# Fitting a two-helix minibinder to a bacterial nicotinamidase

A phenylalanine on a surface loop is the landmark of this site on a bacterial nicotinamidase. Nearby lie a strand and a short helix bearing leucines, a glutamate and a threonine. The binder is a 65-residue miniprotein with two helices.

Target sequence: MPFRSALIIVDLNNDFMPGGALAVKGADEILGFINQLAAEGEYSYVVATQDWHPKDHISFKSWPVHCVAETRGAELHPSFDTKNVHAVIKKGFTRNADSYSGFYDEQGHSNGLAELLLTNQIDEVDIVGVATDYCVRATAIEAVQKAGFKTRVLLHACRGVGLKPDDIPNSIEEMKEAGVAIVTN

Starting binder: MVTEEDLEKFRKIHQKIHERFQELMVKLSKEGNDELLEKAQEINILFAKIFRKIYEKLVEIYKKQ

Co-folded model of the target and the binder:
Amino acid sequence: MPFRSALIIVDLNNDFMPGGALAVKGADEILGFINQLAAEGEYSYVVATQDWHPKDHISFKSWPVHCVAETRGAELHPSFDTKNVHAVIKKGFTRNADSYSGFYDEQGHSNGLAELLLTNQIDEVDIVGVATDYCVRATAIEAVQKAGFKTRVLLHACRGVGLKPDDIPNSIEEMKEAGVAIVTN
Amino acid sequence: MVTEEDLEKFRKIHQKIHERFQELMVKLSKEGNDELLEKAQEINILFAKIFRKIYEKLVEIYKKQ
């Protein structure tokens, strides 16, 4: 089968891990498996996104201060092994635009992710990371609907915020309705 | 004339250029220079589009050899 796949690893910033400013429950549990996927998954390209906010970022009106540029909170977690990662895409660094998606910010500016994947002749993407109901969801939907990739979310390697009981199930259904394949094992 | 190794080198050039533009954009953000930040974002994407067109031409040459 003449296709090339990439792994997109969403936002393993310290601030989203246990003890961080905006911790996602169980986020540290996926690090070992993500490291294994990057090393052994036979992906043609492996990319990680990294929230990277200026200290006065617009998202802090809705969220606790988190992932502030050049702080430990914005660094990728030390147990995330980057040796098999080809590129790291910073996002959310424009003061007045958040970027839940790794592809485009909320003003429509590209983060450069789609362009790198296209240069590397990628047809299909697998998405893992945090949070299932936020950045993973937004990245997966845009991967299909804006960037045009055949897209899977590997749900066992994702963790969600789940502010409301239905947030994670609803996000999964929204992704399915957008054409994202949900892989549960 | 064009080898698979040449194609890989060109793919890596785009990755490195993206990294340098990203460094520039985050510095411009830190300095609060939103006008130049927007310009840098536009140039980065324009470069990527032109680079891909050149790369696709190299692939055509490689396949015809």

All structures and changes in binding described here come from computation, not measurement. Each step applies its edits to the current lead, the best design so far, and is compared with it. Edited residues always belong to the binder.

## Step 1: Leu37Glu/Ile45Phe

Leu37Glu/Ile45Phe is expected to reduce affinity sharply. In the starting binder, Leu37 rests against target Phe93 and Thr94, and Ile45 against target Ser110 and Glu115. The variant cannot be placed reliably on the target. A charge beside the aromatic ring or a bulky ring at position 45 could each be responsible.

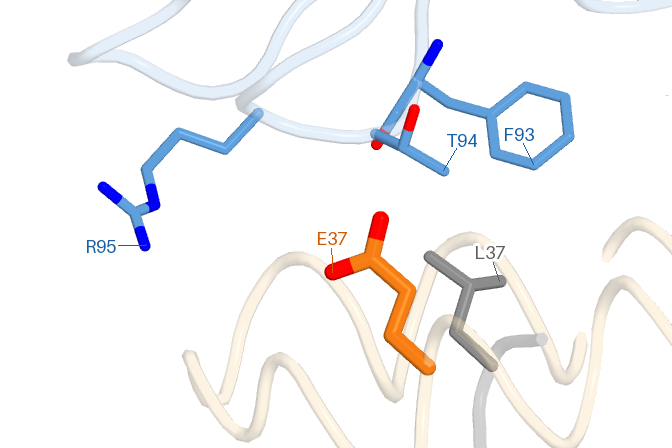
Leu37Glu near target Phe93, Thr94 and Arg95, with the old side chain gray, the new one orange and target residues blue. Throughout, dashed lines are the polar contacts of just the one model drawn; the text counts only contacts that most of the models share.

## Step 2: Lys30Asn/Arg52Phe

With Lys30Asn/Arg52Phe, the modelled interface deteriorates. Asn30 gives up the lysine's salt bridge to target Glu70, while Phe52 meets target Leu118 as the arginine did. Binder Leu37 and Ile45 also lose a contact each. This pair alone cannot show which edit is costly.

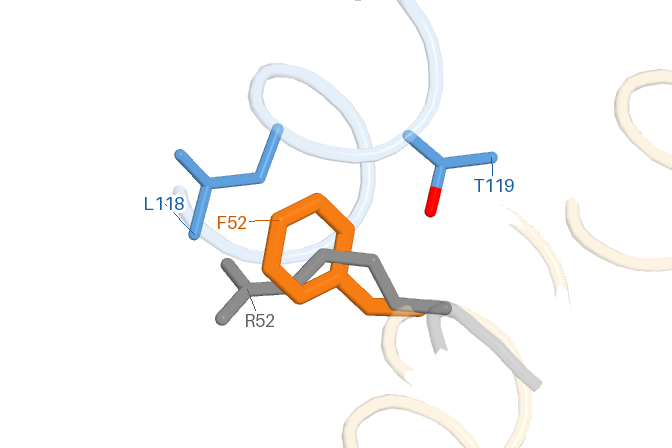
Arg52Phe with target Leu118 and Thr119.

## Step 3: Gln22Phe/Leu37Met

The modelled interaction gets much weaker with Gln22Phe/Leu37Met, and no dependable binding arrangement emerges. Gln22 normally hydrogen-bonds to the backbone of target Val88 and Lys90, which a phenyl ring cannot do. That is a plausible cause, although Leu37, beside target Phe93, changes too.

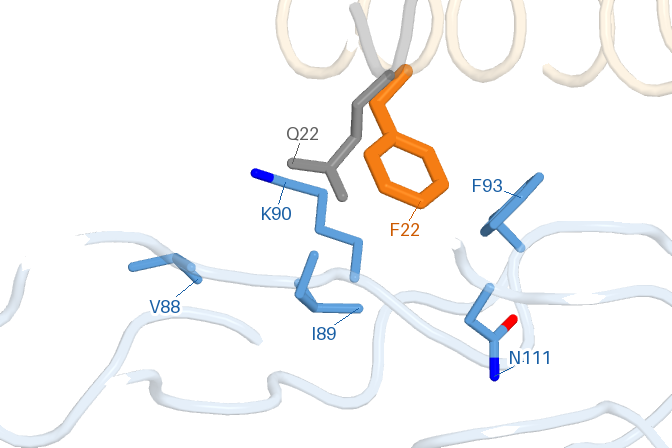
Gln22Phe with target Val88, Ile89, Lys90, Phe93 and Asn111.

## Step 4: Glu38His

Glu38His leaves predicted affinity about the same. The glutamate only grazes target His109, and the histidine lies more fully against it. An added contact need not pay, and the starting binder remains the current lead.

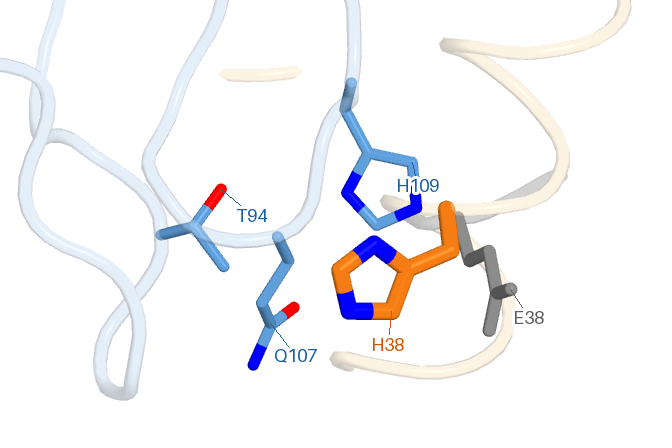
Glu38His with target Thr94, Gln107 and His109.

## Step 5: Arg11Glu/Phe51Tyr

Arg11Glu/Phe51Tyr makes the modelled interface deteriorate severely. Arg11 sits near the like-charged target Arg4, so reversing its charge looks attractive. However, it also lies against target Thr119 and Asn120, and binder Phe51 meets Thr119 too. The variant has no convincing placement, perhaps because the shorter glutamate or the added hydroxyl upsets this packing.

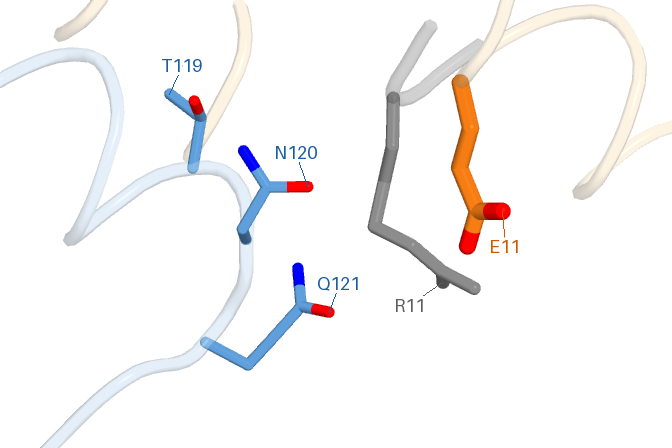
Arg11Glu with target Thr119, Asn120 and Gln121.

## Step 6: Lys49Arg/Tyr55Ala

Lys49Arg/Tyr55Ala is expected to enhance affinity. Lys49 has no lasting target contact, whereas Arg49 lies along target Glu115 and forms a salt bridge with it. Ala55 surrenders the tyrosine's hydrogen bond to target Gln121 and touches Thr119 instead. Binder Arg11 now hydrogen-bonds to Gln121, Val59 reaches the same residue, and Phe10 meets Thr119.

The new ion pair may help, and removing the ring may let its neighbours settle closer, but neither edit is tested alone. Both enter the current lead.

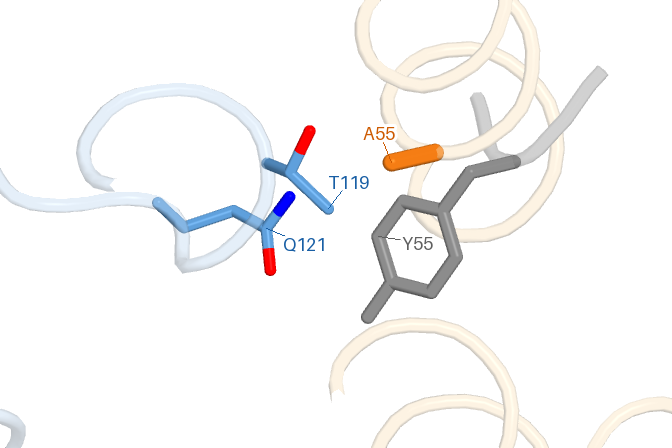
Tyr55Ala with target Thr119 and Gln121.

## Step 7: Asp34Tyr

Asp34Tyr weakens the modelled interaction. The aspartate forms a salt bridge with target Arg95, while the tyrosine leans against Arg95 and Pro54 of the target. The extra surface apparently fails to replace the charge pairing. Binder Gln15 and His18 also lose contacts, and the lead keeps Asp34.

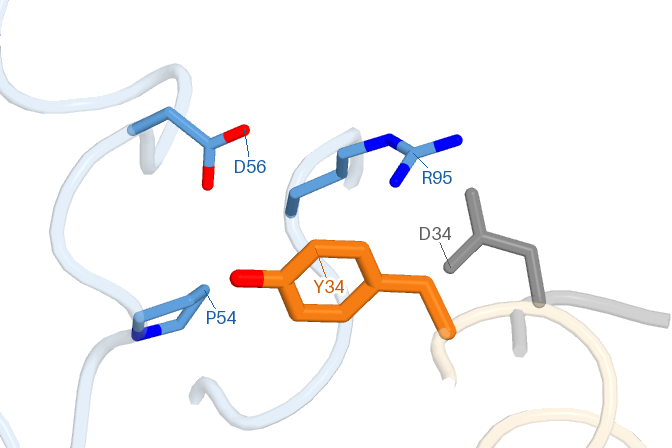
Asp34Tyr with target Pro54, Asp56 and Arg95.

## Step 8: Gln41His/Arg52Gln

The modelled interface is essentially as good with Gln41His/Arg52Gln. His41 hydrogen-bonds to the backbone of target Ser110, where the glutamine made only glancing contacts. Gln52 stays against target Leu118 and gains a backbone hydrogen bond with Thr119. Position 52 seems not to require a positive charge, but neither edit is kept.

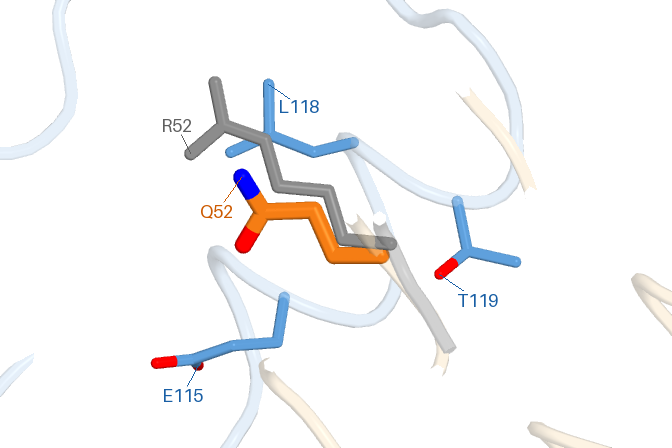
Arg52Gln with target Glu115, Leu118 and Thr119.

## Step 9: Lys30Asn

Lys30Asn alone has no appreciable effect on predicted affinity. The salt bridge to target Glu70 disappears, leaving only a light touch on Ala69 and Glu70. This bridge appears dispensable, which casts suspicion on Phe52 in step 2, although the lead has changed since then.

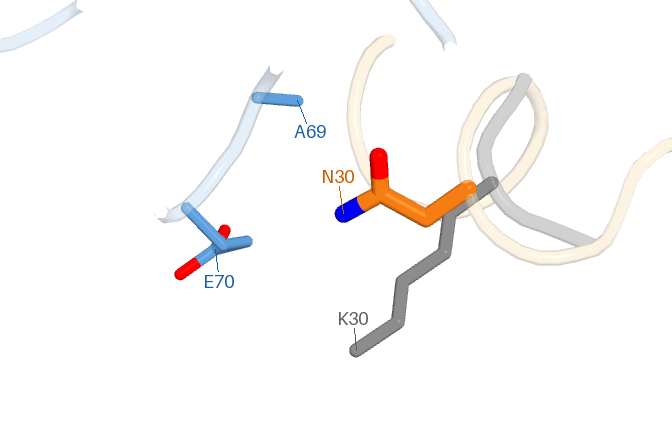
Lys30Asn with target Ala69 and Glu70.

## Step 10: Val59Asn

With Val59Asn, the modelled interaction holds steady. Valine touches target Met1 and Gln121, and asparagine retains only Gln121. This spot near the end of the second helix seems to accept either a nonpolar or a polar side chain.

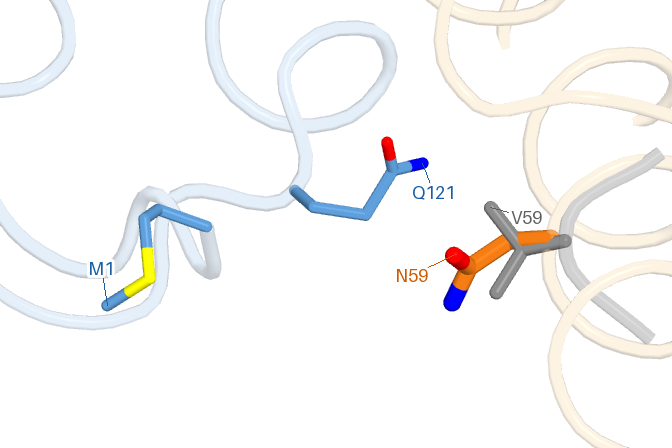
Val59Asn with target Met1 and Gln121.

## Step 11: Asn44Phe

Asn44Phe improves the modelled interface. The asparagine makes no consistent target contact, but the phenyl ring settles against target Gly112. Glycine has no side chain, so it probably leaves room for a flat ring to cover the backbone.

Binder His18 also regains contact with Gly112 while leaving target Leu116, and Gln41 hydrogen-bonds to target Thr94 as Leu37 moves off it. Phe44 joins Arg49 and Ala55 in the current lead.

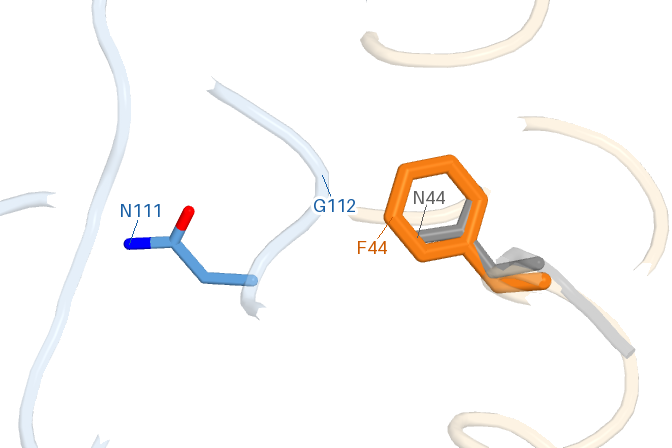
Asn44Phe with target Asn111 and Gly112.

## Step 12: Lys63Arg

Predicted affinity stays level with Lys63Arg. The lysine just brushes target Met1, and the arginine finds no regular partner. Exchanging one positive side chain for another at this fringe appears to matter little.

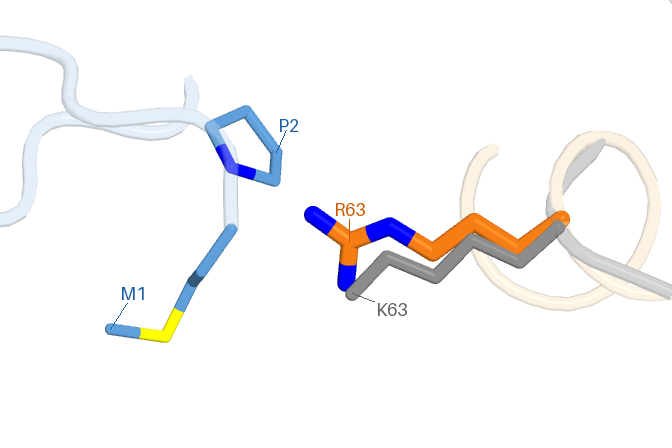
Lys63Arg with target Met1 and Pro2.

## Step 13: His14Gln/His18Asn

His14Gln/His18Asn is expected to reduce affinity greatly. His14 spans target Glu115, Leu116 and Thr119, whereas Gln14 holds only Thr119, hydrogen bond included. His18 fits against target Ile89 and Gly112, but the smaller Asn18 scarcely reaches the surface. Binder Gln22 also trades its backbone bond with target Val88 for one with Asn111. The two rings likely provide a fit that these amides cannot match.

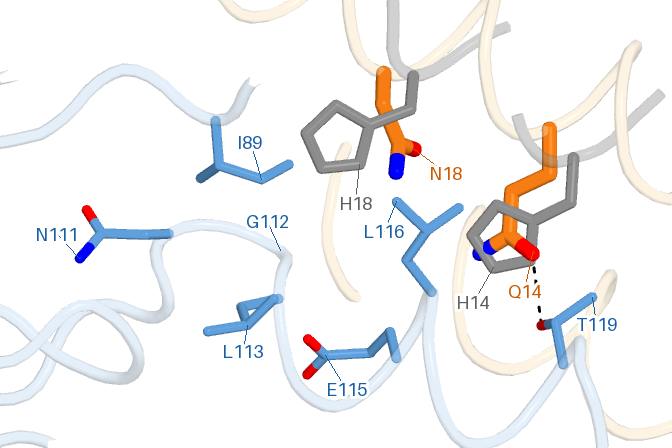
His14Gln/His18Asn with target Ile89, Asn111, Gly112, Leu113, Glu115, Leu116 and Thr119.

## Step 14: Glu23Lys

Glu23Lys makes little difference to the modelled interaction. Neither side chain keeps a contact with the target, which probably explains why even a charge reversal is tolerated.

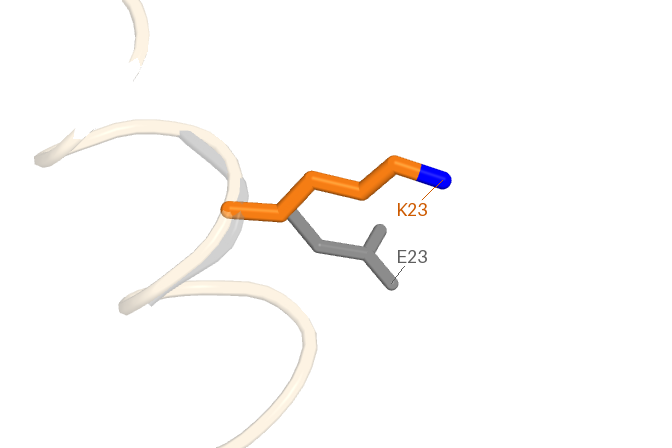
Glu23Lys, with no target residue close enough to be drawn.

## Step 15: Gln22Ala

The modelled interface deteriorates drastically with Gln22Ala. Alanine cannot make the glutamine's hydrogen bonds to the backbone of target Val88 and Lys90. It touches target Phe93 instead, and the binder shifts position, breaking the bond from its Arg11 to target Gln121. Together with step 3, this suggests that the amide anchors the first helix.

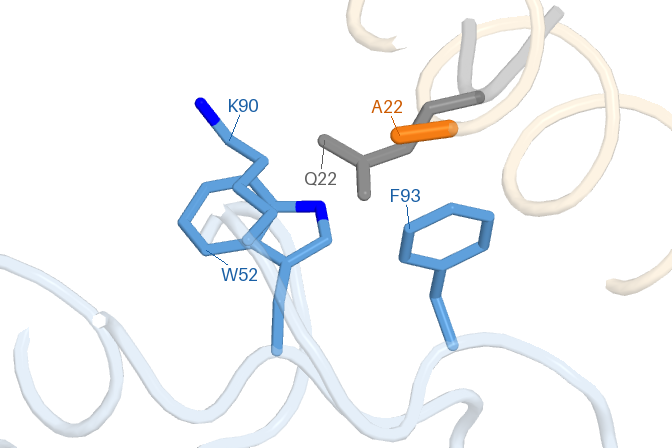
Gln22Ala with target Trp52, Lys90 and Phe93, the old binder laid onto the new pose.

## Step 16: Gln41Lys/Lys63Arg

Gln41Lys/Lys63Arg brings no real change in predicted affinity. Lys41 preserves the hydrogen bond to target Thr94 and adds a salt bridge with target Asp105, while Arg63 only skims target Met1. Elsewhere, binder Lys30 loses its bridge to target Glu70. The contacts do not reveal why the new ion pair yields no benefit, and the lead stands.

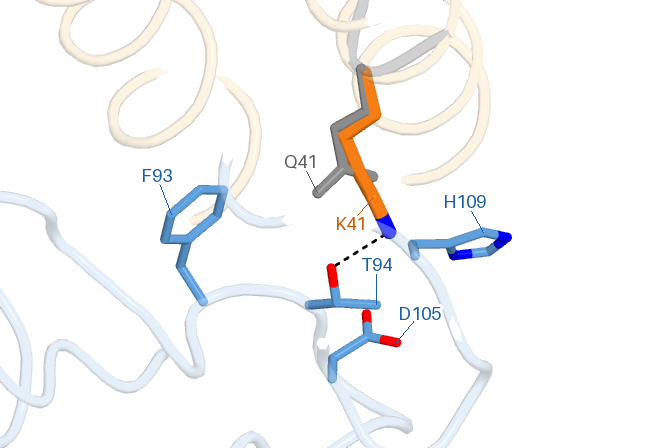
Gln41Lys with target Phe93, Thr94, Asp105 and His109.

## Step 17: His14Gln/Lys63Arg

The modelled interaction gets weaker with His14Gln/Lys63Arg. Gln14 keeps target Leu116 and the hydrogen bond to Thr119 but loses Glu115, and binder Phe10 leaves Thr119. Arg63 has no stable contact and was neutral alone in step 12, so His14Gln is the likely cause. The larger loss in step 13 then suggests that His18 contributes as well.

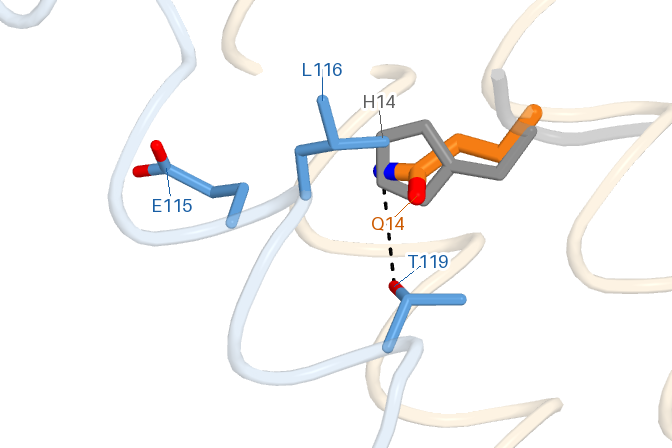
His14Gln with target Glu115, Leu116 and Thr119.

## The resulting design

The best design is the lead from step 11, carrying Asn44Phe/Lys49Arg/Tyr55Ala. Its interface is modelled with confidence and is predicted to be far better than that of the starting binder.

Final binder: MVTEEDLEKFRKIHQKIHERFQELMVKLSKEGNDELLEKAQEIFILFARIFRKIAEKLVEIYKKQ

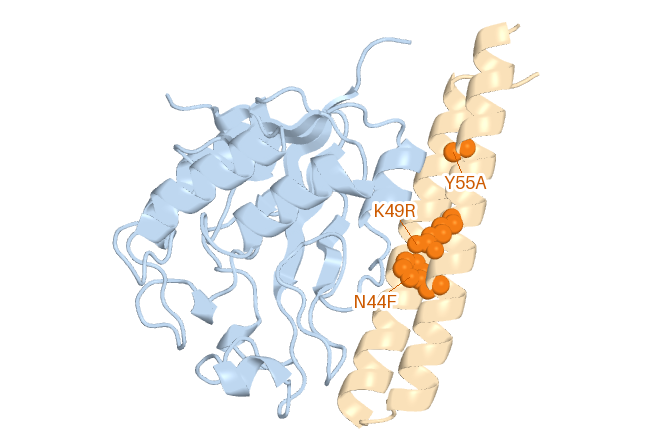
The whole final complex, with the target pale blue, the binder pale orange and side chains that differ from the start as orange spheres.

## What this target wants from a binder

On the first helix, the predictions favor glutamine at 22 to hydrogen-bond to the backbone of target Val88 and Lys90. They also favor histidine at 14, against target Glu115, Leu116 and Thr119, and probably at 18, against Ile89 and Gly112. Binder Met25, Val26 and Leu37 give target Phe93 nonpolar surroundings, though none is tested alone.

On the second helix, they favor aspartate at 34 opposite target Arg95 and an aromatic ring at 44 over target Gly112. Arginine at 49, paired with target Glu115, is favored in combination with a small alanine at 55 beside Thr119. Binder positions 23, 30, 38, 41, 59 and 63 tolerate the substitutions tried, and extra contacts there bring no predicted gain.

The predictions argue against removing the amide at 22, exchanging the histidines for amides, or trading the charge at 34 for bulk. Leu37Glu/Ile45Phe and Arg11Glu/Phe51Tyr are also best avoided, as is probably phenylalanine at 52, though these edits are seen only in pairs.